A leucine on a helix of the target, an MxaD family protein from Mycobacteriaceae, sits amid a hydrophobic strip bordered by arginines. The binder, a 93-residue minibinder, lays two helices against this strip. No affinity measurement stands behind what follows: structures and outcomes alike are computed predictions.

Target sequence: MADVSRSRRIAAGPEAIWAVLADFGSLSRWADGVDHSCLLNAEKAGRGVGLARRVQADRDAIVETITVFDAPRHLAYEIEGLPRGFAVTNRWDLRPDRDDTTTVTLTSTVTTHRRLLRSVAERALAALMARRSDALLHSLDRALGGQP

Starting binder: SSPFSRRDLKQAQKEALKFDKALREHIKIGAQYLALAIAGDKKAAKIAKEYFEYIRDAYELLMYLKEKLGIKVKAKKAYLKFKKEYKAFEKSQ

Folding the sequences together gives this model.
């Protein structure tokens, strides 16, 4: 198992940031590199755990299903559609700061049930996820009025 | 776009190239067990099957990383040879 985290201070309160993240089907409206996104089970919009989205990014067609929905602090989802044998979970944590900013942390957890090459394979995929996490945090900051 | 994003890209490329090297080394080990399996060693045949399945899944990840990171990888030739030889052995059983 490999965890990788990236953090960014965003000049907004956690409720404003949460509103962007929790609008789960609208990822493509703010996340650079996401070509299309939509809810798969729109009747659960706003319900939290079990809400799923389809995300198209370049050749990737992935499904993300919420597993943690603790407004306005913690959002987690499982990612399906990655290479066989690997599981990835993303977790957002919003920590309010004293100066009307929020420290936003995105943690990716990479696991495989395979023992062979486990450590090096998990590290390689986790390093890719770290790059994606930085891009998502930058896009989120811009959506909340930060620098482009 | 940003210095930290470019640093993460370079780190991901570095880790993926380490993975490419490790995969090539394990293909050699899998091929050794396959040779024993072809010679009739049934314990080695079980191990070769496990190696093939792990290497197949690892190769799929490596190709994903190659696409996303724009790196050159060296495992393709060795993997395709190993896959072809394993599949021929599997058919012969």

That leucine is the target's L128. The binder's first helix runs along target residues from L117 to D134, while its second covers L128 and reaches the target loops bearing R59, R84 and R114. Each mutant is made from the best design so far and compared with it.

## Mutant 1: L65K

Following L65K, the target is predicted to be bound far more weakly than by the starting design. Binder L65, on the second helix, rests against target A124 and L128; with lysine there, the binder cannot be placed reliably. The likely cause is the cost of burying a charge in the hydrophobic strip.

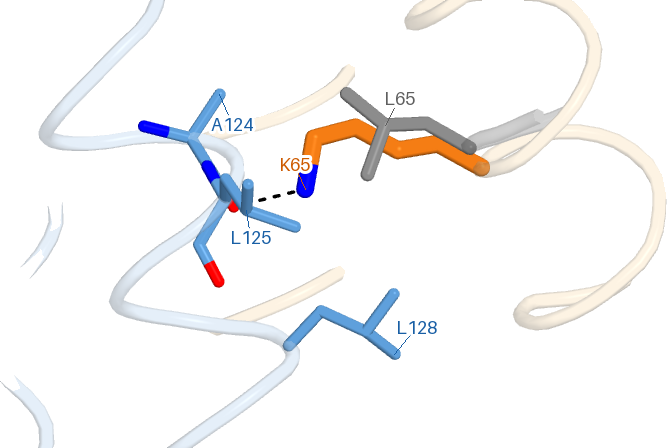
L65K beside target A124, L125 and L128, with the old side chain gray, the new one orange and target residues blue. The close-ups each come from a single predicted structure, whose polar contacts are dashed; the description keeps to bonds found in a majority of the models.

## Mutant 2: L9R+L65N

Introducing L9R+L65N is expected to leave binding about the same. On the first helix, binder R9 still lies against target R131, despite their like charges. Binder N65 keeps target L128 but loses A124. Position 65 thus seems to accept a neutral polar residue more readily than lysine, at least in this pairing. Neither swap is kept.

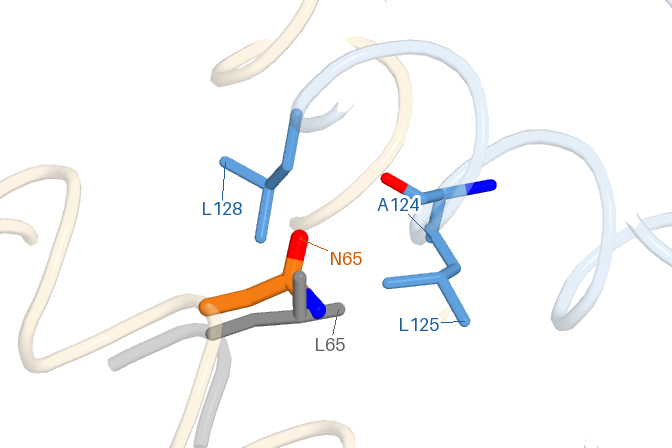
L65N with target A124, L125 and L128.

## Mutant 3: A16V+H26L

Carrying A16V+H26L, the binder is predicted to bind far worse than the start. Binder residue 16 only grazes target A124 either way, and L26 meets target L116 as well as the L117 that histidine touches. Elsewhere, binder L61 loses target A121, and binder E67 its salt bridge to target R59. These first-helix swaps may shift how the second helix sits, but their effects cannot be separated.

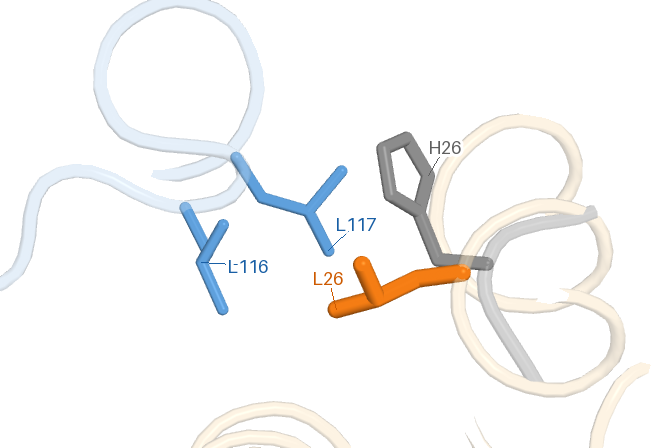
H26L with target L116 and L117.

## Mutant 4: E53Y

Relative to the start, E53Y seems to leave predicted complex formation unaffected. Binder E53, on the second helix, only brushes target R114, and tyrosine finds no lasting partner, so little changes at the interface. The start remains the best design so far.

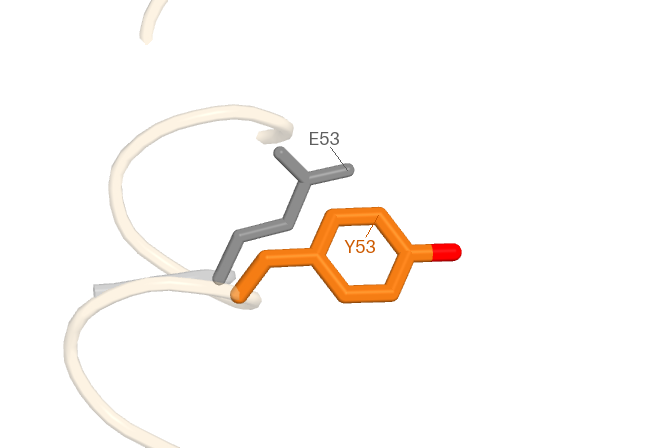
E53Y, with no target residue near enough to draw.

## Mutant 5: D8L

Following D8L, the target is expected to be bound more tightly. On the first helix, binder D8 forms a salt bridge with target R6 and touches R131, but sits near the negative D134. Leucine lies against all of them. Relief from repulsion, along with nonpolar contact, plausibly outweighs the lost salt bridge. D8L is carried forward.

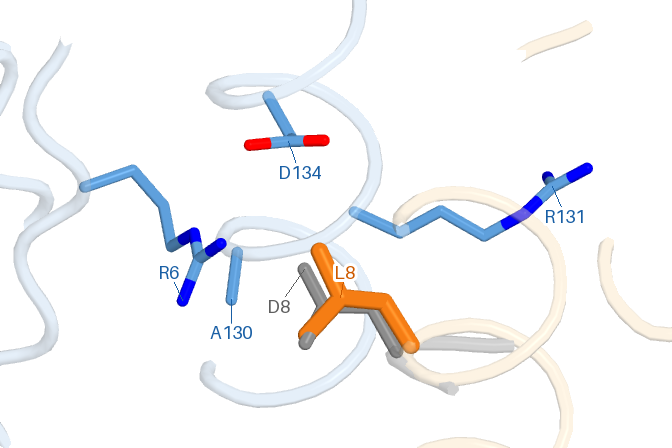
D8L among target R6, A130, R131 and D134.

## Mutant 6: L9F

Introducing L9F lowers predicted binding compared with the D8L design. Leucine and phenylalanine both lean on target R131, so the ring adds no new partner. The contacts do not explain the loss.

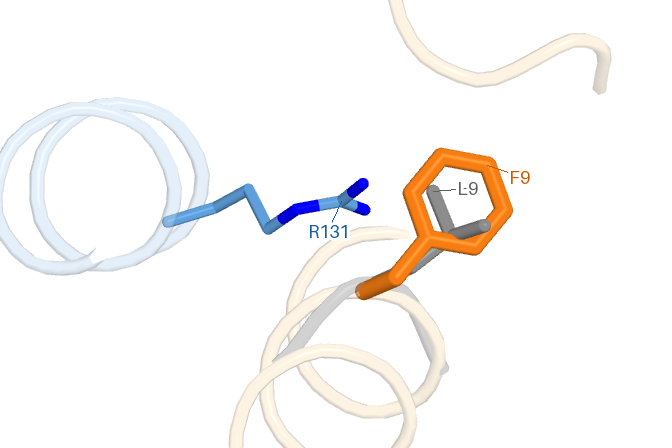
L9F next to target R131.

## Mutant 7: H26F

Carrying H26F, the binder is modelled to bind worse than the best design so far. Either ring touches target L116 and L117, but binder F19 loses its contact with target L117. The larger, nonpolar ring may disturb the fit against this loop, even though its partners are hydrophobic.

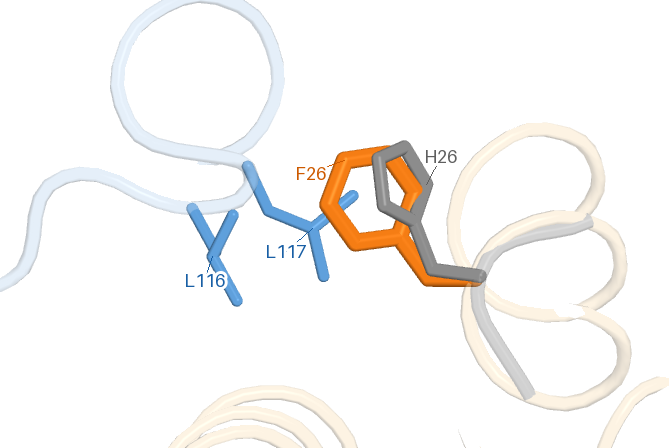
H26F beside target L116 and L117.

## Mutant 8: L8H

Relative to the best design so far, L8H strongly disfavors the predicted complex. Binder L8 nestles against target R6, R131 and D134. Histidine hydrogen-bonds to R6 and D134 but stays closely fitted only to R6. Its new bonds must compete with water and apparently do not repay the lost packing.

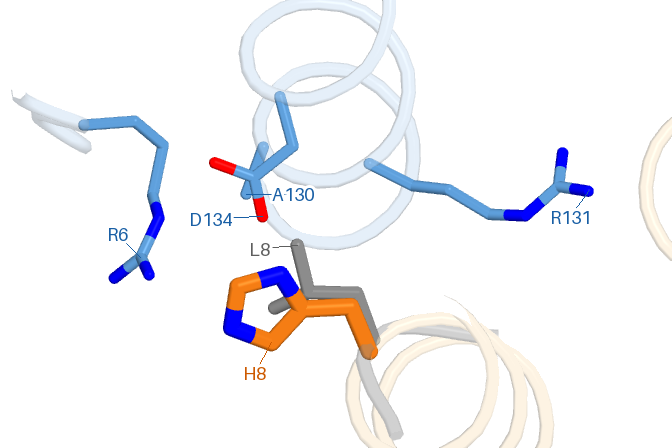
L8H among target R6, A130, R131 and D134.

## Mutant 9: D57F

Following D57F, the target is predicted to be bound about as well as before. Binder D57, on the second helix, forms salt bridges with target R84 and R114, whereas phenylalanine lies against them. Binder E53 loses a salt bridge to R114, but binder R56 is no longer near these like-charged arginines, and binder L23 gains target L117. Gains and losses may cancel, and D57 stays.

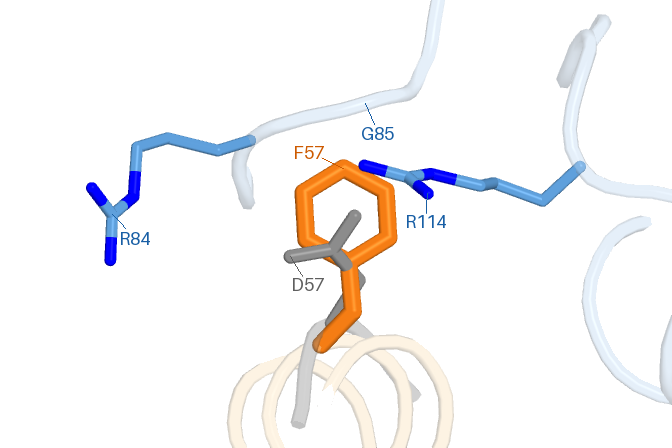
D57F with target R84, G85 and R114.

## Mutant 10: L23I+E53Y

Introducing L23I+E53Y raises computed binding. Binder residue 23, on the first helix, only skims target L117 in either form. Binder Y53 gives up the glutamate's salt bridge to target R114, while binder D57 settles against target R84. E53Y alone is neutral in the starting design, which hints at a role for I23, but that background differs and the contacts offer no clear explanation. Both swaps join D8L.

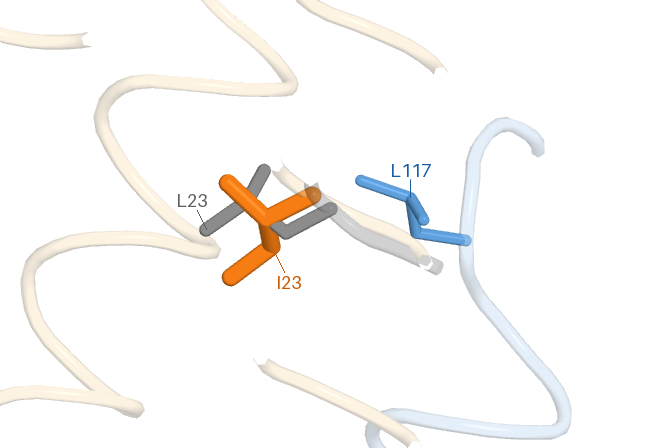
L23I near target L117.

## Mutant 11: L9F+I23S

Carrying L9F+I23S, the binder is expected to bind worse than the new best design. Binder F9 keeps target R131, and S23 remains marginal to target L117. Among several shifts elsewhere, binder F19 regains L117 and binder Y64 loses a hydrogen bond to target R132. The result agrees with L9F alone, leaving the serine's share unknown.

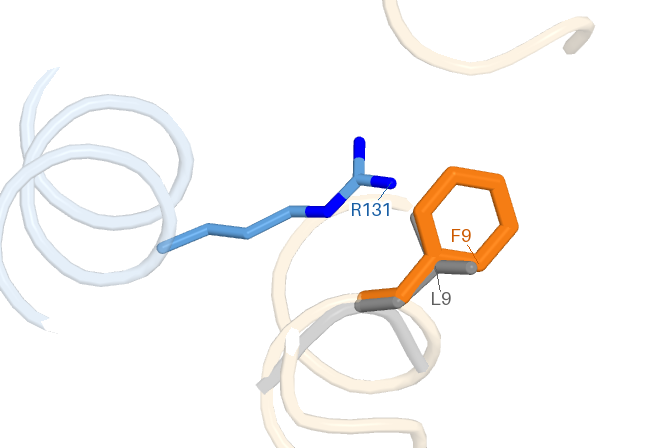
L9F alongside target R131.

## Mutant 12: Y64F

Relative to the best design so far, Y64F seems to leave modelled binding unchanged. Binder Y64, on the second helix, hydrogen-bonds to target D60 and R132. Phenylalanine loses those bonds but still covers target L82, P83 and L128, suggesting that the ring matters more than the hydroxyl. Y64 stays.

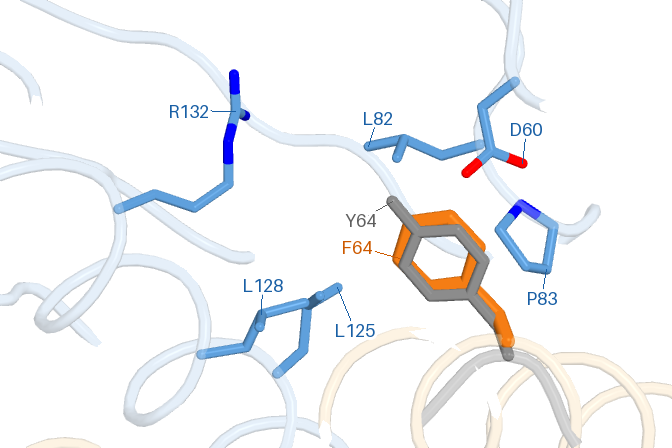
Y64F with target D60, L82, P83, L125, L128 and R132.

## Mutant 13: F19Y+E60K

Following F19Y+E60K, the target is predicted to be bound far more weakly. Binder Y19 keeps the phenylalanine's contacts with target V120, A121 and A124, but brings a hydroxyl to a nonpolar patch. Binder K60 loses the glutamate's salt bridge to target R84 and hardly reaches P83; binder R56 and D57 also stop resting on R84. Charge reversal beside an arginine is a plausible cause, though the hydroxyl could contribute.

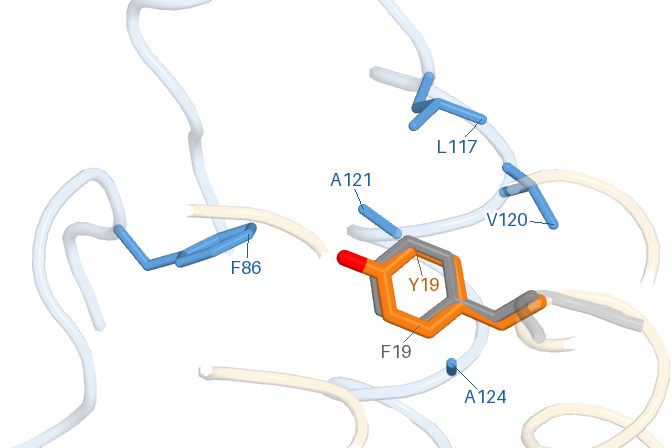
F19Y with target F86, L117, V120, A121 and A124.

## Mutant 14: L8Q+Y54Q

Introducing L8Q+Y54Q leaves predicted binding essentially intact. Binder Q8 loses target R6 and A130, but keeps R131 and hydrogen-bonds to D134. On the second helix, binder Q54 retains target R114 and L116 and adds hydrogen bonds to the backbone of R115 and L116. Flexible glutamine may suit both places, or one swap may offset the other. Neither is kept.

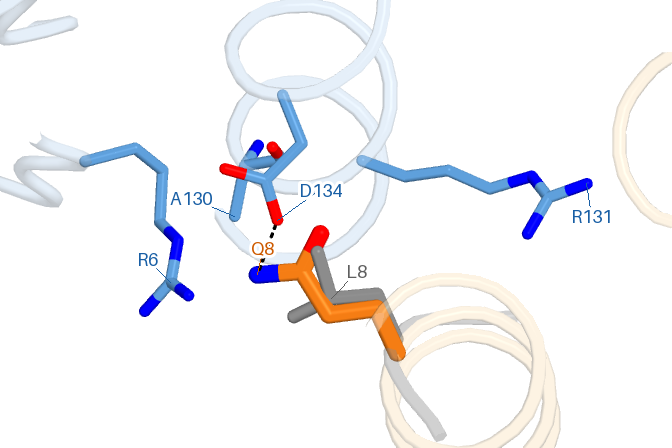
L8Q among target R6, A130, R131 and D134.

## Mutant 15: S5T

Carrying S5T, the binder is expected to bind much like the best design so far. Binder S5, early in the first helix, has only glancing contact with target R131, as threonine does with R131 and D134. An extra methyl at this edge probably matters little, and S5 stays.

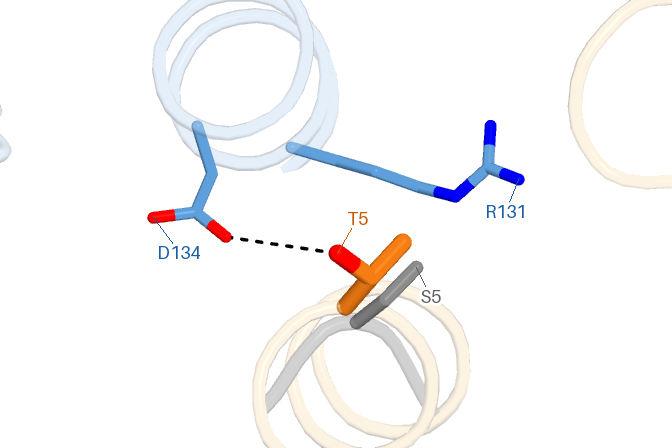
S5T near target R131 and D134.

## Mutant 16: L8F+Y54F

Relative to the best design so far, L8F+Y54F is predicted to disfavor complex formation strongly. Binder F8 keeps target R6, R131 and D134 but loses A130, while binder F54 adds target L117 to R114 and L116. Together with L8H, this suggests that rings fit position 8 poorly, although Y54F is not tested alone.

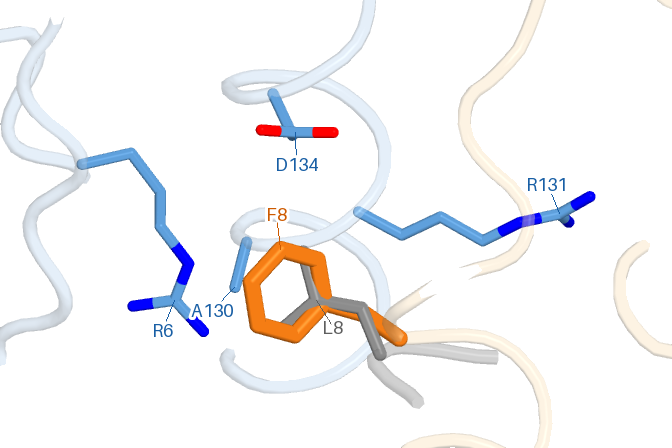
L8F among target R6, A130, R131 and D134.

## Mutant 17: F19L+Y54A

Following F19L+Y54A, the target is predicted to be bound more tightly. Both smaller side chains keep their target partners: V120, A121 and A124 for binder L19, and R114 and L116 for binder A54. Binder E50 gains a salt bridge to target R115 and contact with L116, and binder A58 meets target L117, though binder D57 lets go of target R84. Less bulk may let the second helix settle against the target's R114 to L117 loop. The swaps share the credit, and both are kept.

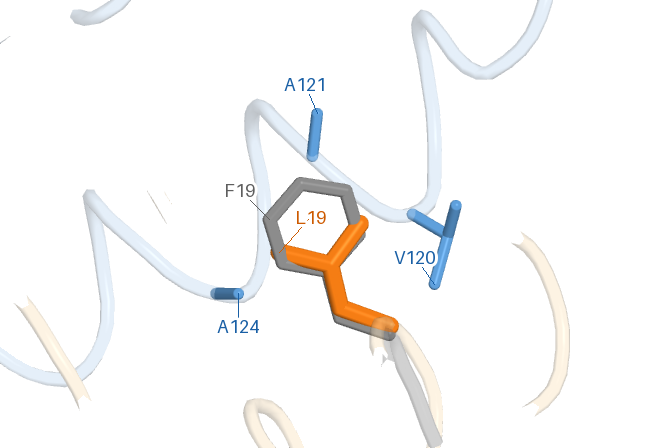
F19L with target V120, A121 and A124.

## The resulting design

The best design overall carries D8L+F19L+L23I+E53Y+Y54A. It is predicted to bind far better than the start, with a confidently modelled interface.

Final binder: SSPFSRRLLKQAQKEALKLDKAIREHIKIGAQYLALAIAGDKKAAKIAKEYFYAIRDAYELLMYLKEKLGIKVKAKKAYLKFKKEYKAFEKSQ

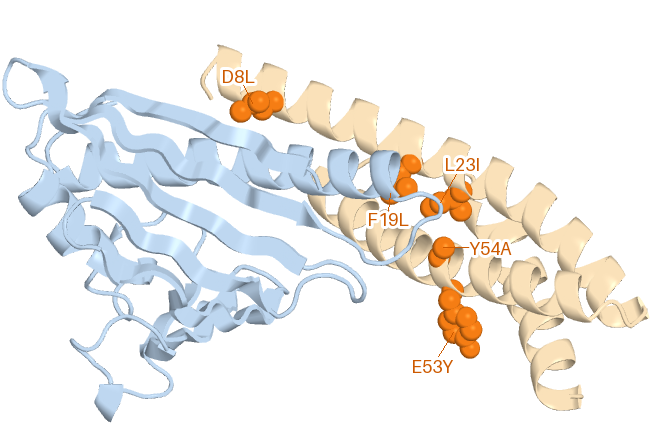
The final complex, with the target pale blue, the binder pale orange and side chains that differ from the start as orange spheres.

## What this target wants

The predictions favor a nonpolar face over the target's hydrophobic strip. Binder A12, L19 and A22 follow the target helix, while binder L61, Y64 and L65 cover the area around target P83, L125 and L128. Position 64 does about as well with phenylalanine. At binder position 8, between target R6 and D134, leucine is favored, and glutamine is tolerated alongside Y54Q. Near target L116 and L117, the predictions favor keeping binder H26 and pairing a small A54 with L19.

Around the rim, the favored design sets binder E15, E50, D57, E60 and E67 against target R123, R115, R114, R84 and R59, respectively. Not every salt bridge appears necessary, since position 57 also accepts phenylalanine.

On the binder, the predictions argue against lysine at 65, histidine at 8 and phenylalanine at 9 or 26. They also disfavor A16V+H26L, F19Y+E60K and L8F+Y54F, each judged only as a pair.